Researcher: This site mixes greasy side chains, which favor burial, with polar groups and loop backbone, which need water or a hydrogen-bond partner. How does a helical minibinder cover one without stranding the other? The target is a MoaD/ThiS family protein from Anaerolineae.

Target sequence: MNVNIEFTGVSRVLTGQPGCSLTLNPGDTIREVIIALGKQYPALIGDIITKDGKNLVATNVFSLNGKKILHESDLQFQPADGDKLILLSLLAGG

Starting binder: GLTVMETVNLIQEFFRGLKAEPGRAFTREHAQEAIRAILKFVEKNEDDGLTAAQLRNFLRRDYPKVKAKVEASANQ

This is the structural model for those sequences.
């Protein structure tokens, strides 16, 4: 299963990329996406991803396919193959 | 109702305005708490077609109450 990540703002600067594709196992959730991103892009830890690597810092969210904001209650949501997660900062450059 | 990007843009504009206010001690921790409250409001209302007017009213009316409460605690 492949999920596409779009980086915006500080996350785009920190990763040096406009986005990436993640290969996930069946049943992987948004939490596994966050863990995978922190492993692949350690520069996200601290500002974008929490120090334990398991959550977004509260000022950051994913949008799913540009259609909904994923909330903290959605960490167990299982993305589908080909889903797009856009990583956004609510503080804009902060 | 608002799109995702319209919602994000309104929240970003709100915080940009707060950062520009002189004499405000506004930490990243205060911003995190405020964003949690704002996102709770968004989560409660988005399925019912959250409007720009509703979000602006929350930010004008209800965020100042949250901000004042946090500042009062910081002065303890």

Modeller: Every structure and binding outcome here is computed, and none is measured. The binder's first helix lies across the target's strand residues Ile69 and Leu88 and its loop residues Leu90 to Ala92. The second helix covers the target's Val57 to Thr59, Leu90 and Leu91, and reaches His71 and Ser73. Each variant is compared with the parent, the best design so far.

Researcher: What does p.Thr7Val/p.Glu43Phe do to the binder?

Modeller: Predicted affinity is lower. In helix 1, Val7 touches the target's Ile69 as threonine does. In helix 2, Phe43 lies against the target's Ile69, Leu70 and His71 but cannot keep glutamate's hydrogen bond to Ser73. That loss may outweigh the added packing and a new salt bridge from binder Arg36 to target Glu72.

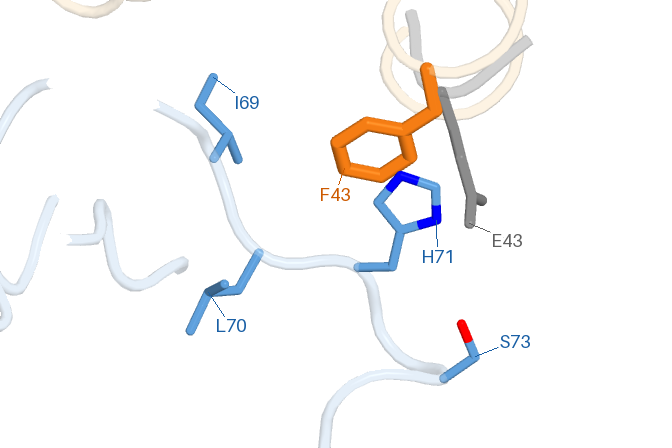
Binder p.Glu43Phe beside target Ile69, Leu70, His71 and Ser73, with the old side chain gray, the new one orange and target residues blue. These views use one predicted model apiece and draw its polar contacts as dashes; the text counts only contacts that most of the models share.

Researcher: And p.Glu43Gly/p.Glu46Thr?

Modeller: Computed binding drops sharply, and no reliable pose emerges. The parent's two helix 2 glutamates hydrogen-bond to the target's Ser73 and His71, respectively. Glycine and threonine probably cannot reach them, and glycine may also loosen the helix.

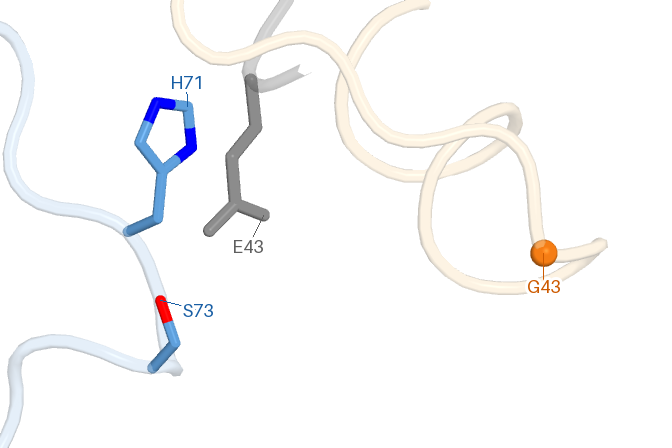
Binder p.Glu43Gly, laid onto the parent's pose, near target His71 and Ser73.

Researcher: How about p.Thr7Ile?

Modeller: Predicted affinity is essentially unchanged, so threonine stays. Both branched side chains rest on the target's Ile69, suggesting that the hydroxyl is dispensable and a little more hydrocarbon adds nothing.

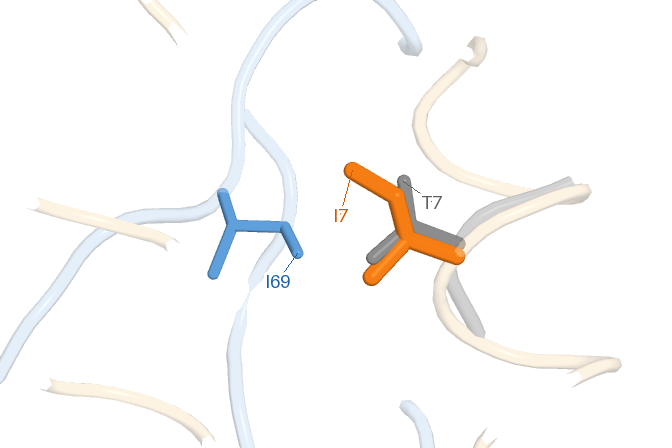
Binder p.Thr7Ile beside target Ile69.

Researcher: What follows from p.Ile35Pro/p.Leu39Arg?

Modeller: It comes out behind in the prediction. Ile35 touches the target's Thr59, Leu90 and Leu91, whereas Pro35 keeps only Thr59. Arg39 retains leucine's contact with target Leu90 and adds Val61, but brings charge to a greasy patch. Either that or proline distorting helix 2 could be responsible.

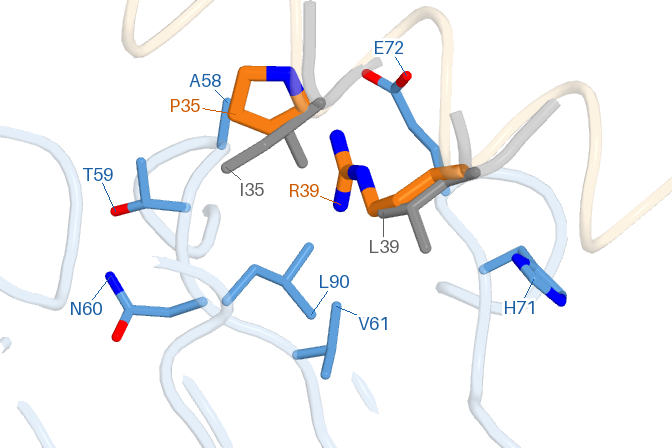
Binder p.Ile35Pro/p.Leu39Arg near target Thr59, Val61 and Leu90.

Researcher: Take p.Gln12Arg/p.Lys19Arg.

Modeller: This pair in helix 1 is expected to enhance affinity, and the variant becomes the parent. Like glutamine, Arg12 hydrogen-bonds to the target's Ser89 backbone and lies against Leu90 and Ala92. Lys19 only grazes target Leu91, while Arg19 hydrogen-bonds to its backbone. Arginine suits exposed carbonyls, so that bond may explain the gain, though the replacements arrive together.

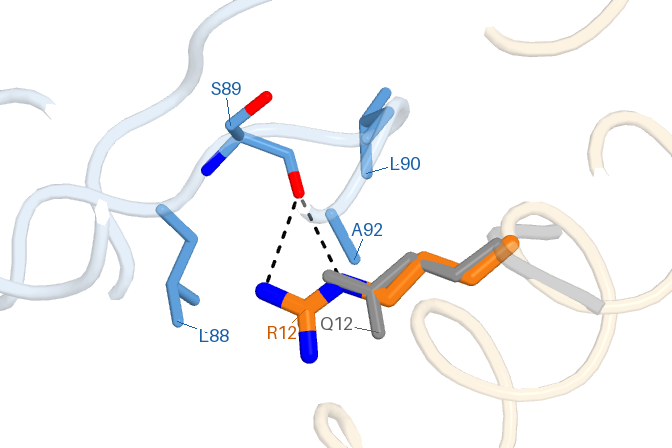
Binder p.Gln12Arg beside target Ser89, Leu90 and Ala92.

Researcher: What about p.Glu43Thr?

Modeller: It is predicted to be very damaging. Thr43 hardly reaches the target's His71 and loses the bond to Ser73. Binder Val42 and Glu46 also lose His71, although Arg36 pairs with target Glu72. This single replacement suggests that glutamate's reach secures that end of helix 2.

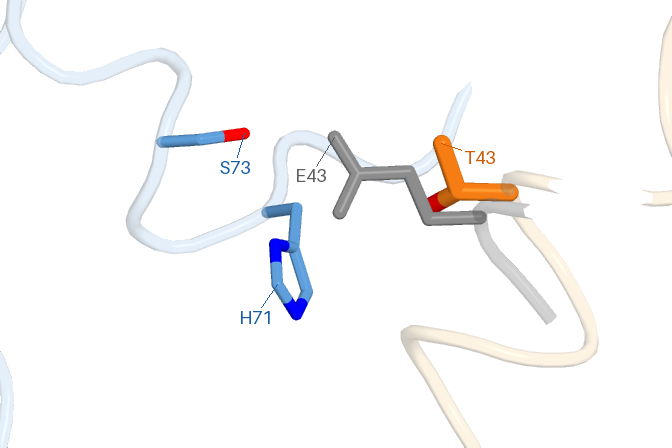
Binder p.Glu43Thr near target His71 and Ser73.

Researcher: How does p.Val4Tyr/p.Val42Leu fare?

Modeller: Predicted affinity is much lower. Val4, early in helix 1, sits on the target's Lys67 to Ile69. Tyrosine adds Gly66 and a hydrogen bond to Ser63, but binder Met5 loses target Leu88. In helix 2, Leu42 merely brushes His71, which valine sits against. The larger side chains may unseat the helices.

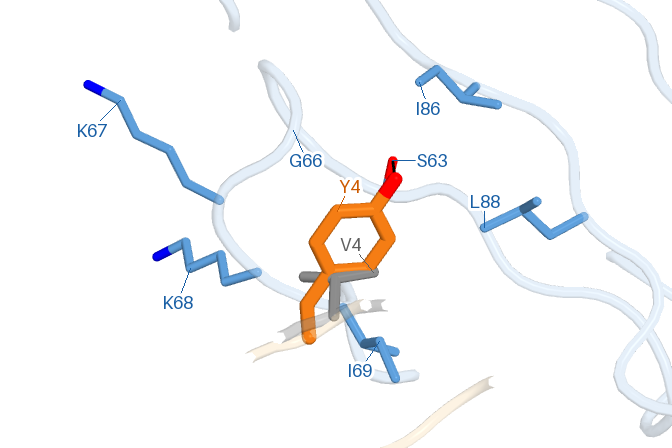
Binder p.Val4Tyr among target Ser63, Gly66, Lys67, Lys68 and Ile69.

Researcher: And p.Val4Thr/p.Arg19Ala?

Modeller: Computed binding goes down. Thr4 keeps the target's Ile69 but trades valine's packing on Lys67 and Lys68 for backbone hydrogen bonds. Ala19 loses arginine's bond to the target's Leu91 backbone. The new bonds may only replace those to water, leaving the losses uncompensated.

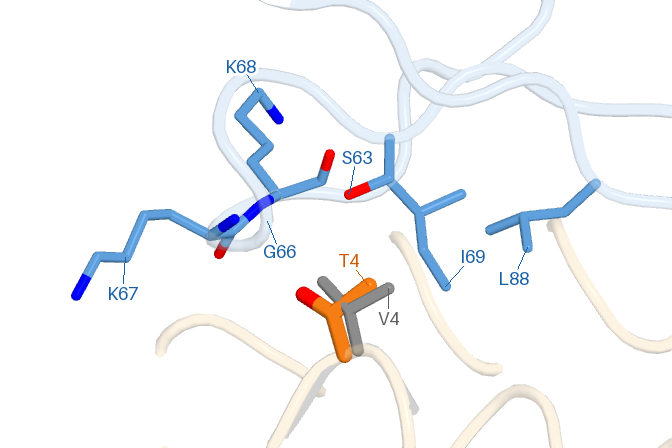
Binder p.Val4Thr beside target Lys67, Lys68 and Ile69.

Researcher: What happens with p.Thr7Asp/p.Phe15Trp?

Modeller: It falls far behind in the prediction, with no trustworthy pose. In the parent's first helix, Thr7 touches the target's Ile69 and Phe15 touches Leu91. Charge against isoleucine or a bulkier ring against the loop could each be costly.

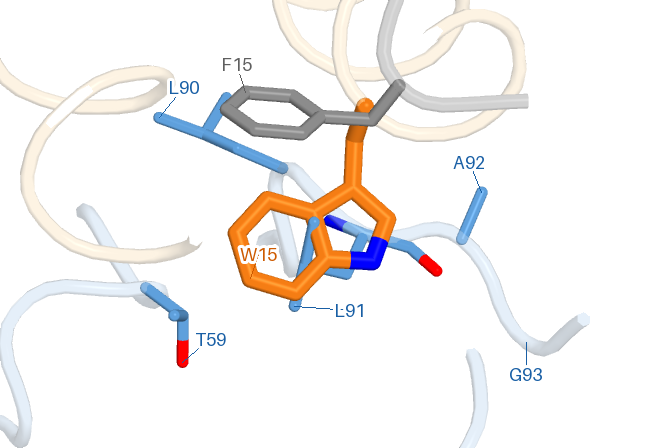
Binder p.Phe15Trp, laid onto the parent's pose, near target Leu90 and Leu91.

Researcher: What does p.Ile35Ala do?

Modeller: Computed binding goes up, and this becomes the parent. Ala35 keeps the target's Thr59 and gives up Leu90 and Leu91, while binder Phe15 gains Leu90 and Leu39 gains Val61. A small, helix-favoring residue seems to let its neighbors settle. Proline sheds the same contacts, so that earlier setback probably reflects backbone strain or Arg39.

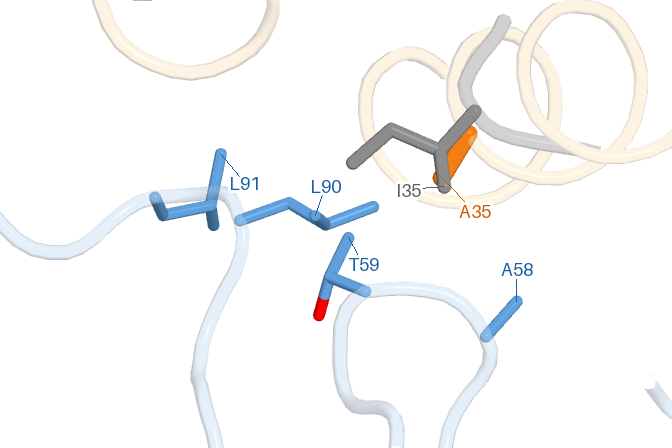
Binder p.Ile35Ala near target Thr59, Leu90 and Leu91.

Researcher: Consider p.Arg16Ile/p.Arg28Glu.

Modeller: The pair is expected to reduce affinity greatly, and the pose becomes uncertain. Arg16 in helix 1 has no stable target contact, but Arg28 in helix 2 hydrogen-bonds to the target's Gly46 backbone. Glutamate cannot donate that bond and may repel nearby Asp47, making it the likelier cause.

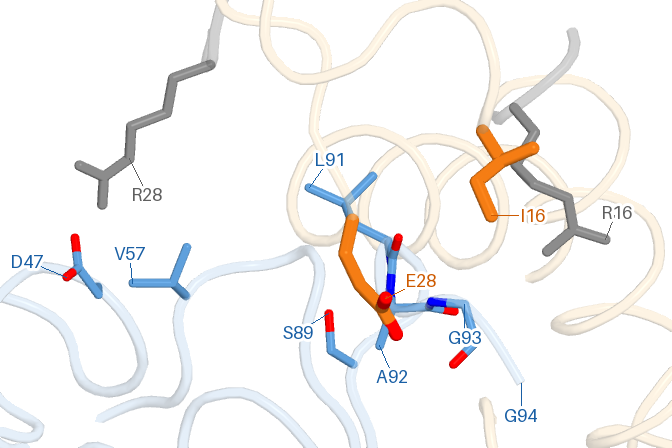
Binder p.Arg16Ile/p.Arg28Glu, laid onto the parent's pose, with target Asp47, Val57 and Leu91.

Researcher: And p.Gln32Glu?

Modeller: It is predicted to be tolerated, without benefit, so the parent stands. Similar in shape, both residues lie from helix 2 onto the target's Val57 and Ala58. Binder Arg28 gains a contact with Val57, to no evident effect.

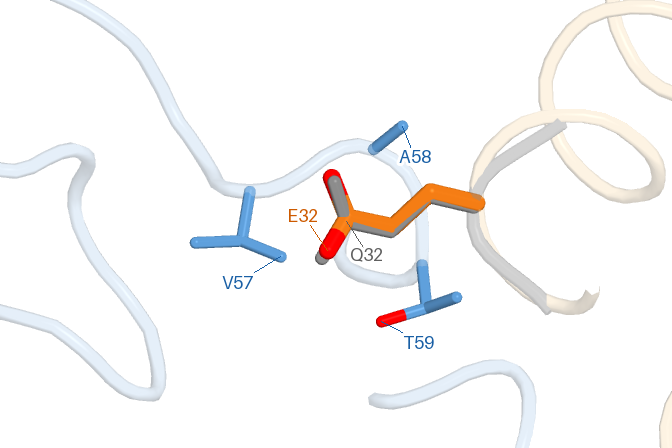
Binder p.Gln32Glu beside target Val57, Ala58 and Thr59.

Researcher: What about p.Val70Ile?

Modeller: Computed binding holds level, and valine stays. This conservative replacement is in helix 3, where neither residue has a lasting target contact.

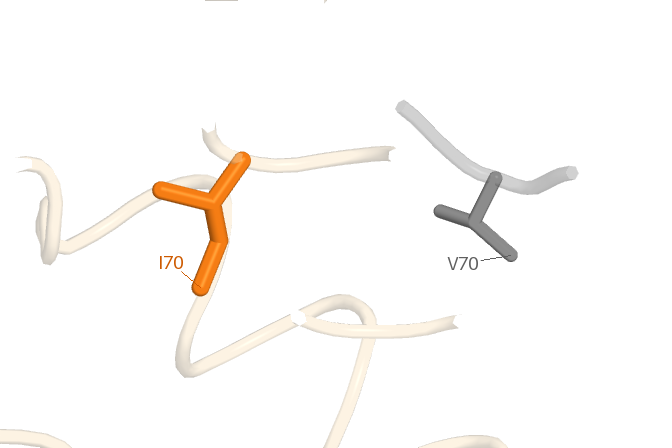
Binder p.Val70Ile, with the parent laid onto the new pose and no target residue close enough to draw.

Researcher: How does p.Pro22Phe/p.Gln32Glu compare?

Modeller: It comes out ahead in the prediction and becomes the parent. Glu32 keeps the target's Val57 and Ala58, while binder Val4 gains Ser63 and Arg28 gains Val57. Since Glu32 alone is neutral, Phe22 or the combination seems responsible. Neither proline nor phenylalanine at that helix 1 position engages the target, so direct contacts don't explain it.

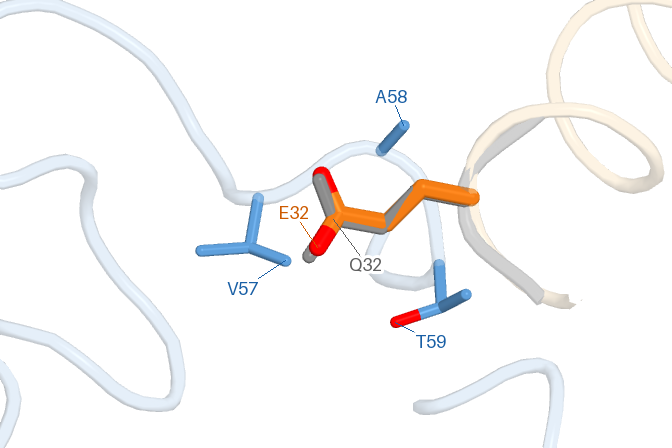
Binder p.Gln32Glu near target Val57, Ala58 and Thr59.

Researcher: Take p.Thr7Trp/p.Glu32Leu.

Modeller: Predicted affinity falls steeply. Trp7 still touches the target's Ile69, but Leu32 keeps only Ala58. Binder Val4 loses target Ser63, and Arg28 loses Val57 and the salt bridge it has to Asp47 in the parent. Tryptophan may crowd helix 1, or leucine may leave Arg28 poorly positioned.

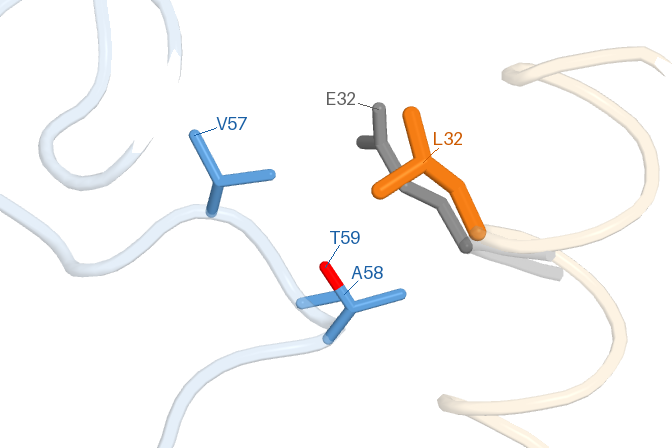
Binder p.Glu32Leu near target Val57, Ala58 and Thr59.

Researcher: And p.Glu32Val/p.Glu43Pro?

Modeller: The combination is expected to reduce affinity. Val32 only skims the target's Val57 to Thr59. Pro43 loses His71 and Ser73, and binder Val42 and Glu46 lose His71 too. Shorter side chains, and perhaps a kink in helix 2, seem to cost more than new contacts elsewhere recover.

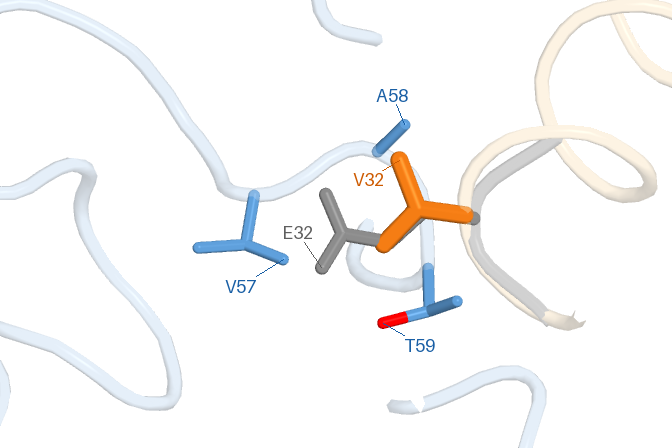
Binder p.Glu32Val near target Val57, Ala58 and Thr59.

Researcher: What does p.Arg12Gln/p.Glu71Arg do?

Modeller: The prediction shows no real difference, so the parent is kept. Gln12 preserves arginine's packing and its bond to the target's Ser89 backbone, adding one to the Ala92 backbone. Binder position 71, in helix 3, stays clear of the target. Position 12 apparently needs a long hydrogen-bond donor more than a charge.

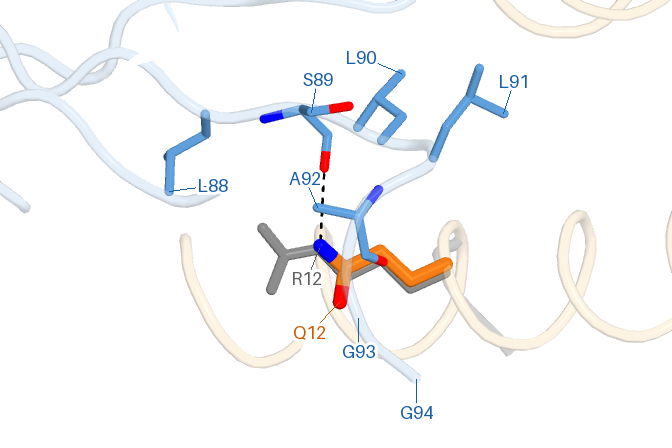
Binder p.Arg12Gln beside target Ser89, Leu90 and Ala92.

Researcher: Which design is best overall?

Modeller: The one carrying p.Gln12Arg/p.Lys19Arg/p.Pro22Phe/p.Gln32Glu/p.Ile35Ala. Its predicted affinity is far higher than the starting binder's, and its interface is confidently modelled.

Final binder: GLTVMETVNLIREFFRGLRAEFGRAFTREHAEEAARAILKFVEKNEDDGLTAAQLRNFLRRDYPKVKAKVEASANQ

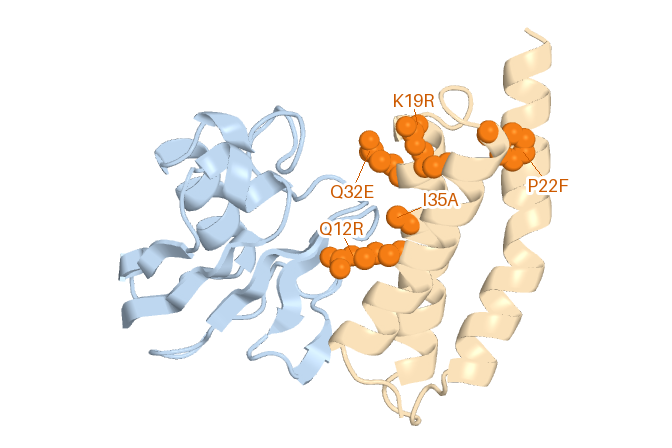
The final complex, with the target pale blue, the binder pale orange and side chains that differ from the start as orange spheres.

Researcher: So what does this target want from a binder?

Modeller: The predictions favor a nonpolar center with long polar side chains around it. Binder Val8, Ile11, Phe15 and Leu39 surround the target's Leu90, Met5 covers Leu88, and a small alanine suits position 35. Against target Ile69, they favor compact branched residues: valine at 4, and threonine or isoleucine at 7.

At the edges, they favor binder Glu43 and Glu46 for the target's Ser73 and His71, with Val42 alongside, and Arg28 for Gly46 and Asp47. Glutamine or arginine suits position 12, and glutamate or glutamine suits 32. Arg19 and Phe22 accompany predicted gains, although neither makes a firm contact in the final model.

The predictions most clearly discourage replacing Glu43. On the weaker evidence of paired replacements, they also discourage large aromatics at 4, 7 and 15, negative charge at 7 or 28, positive charge at 39, and proline within helix 2.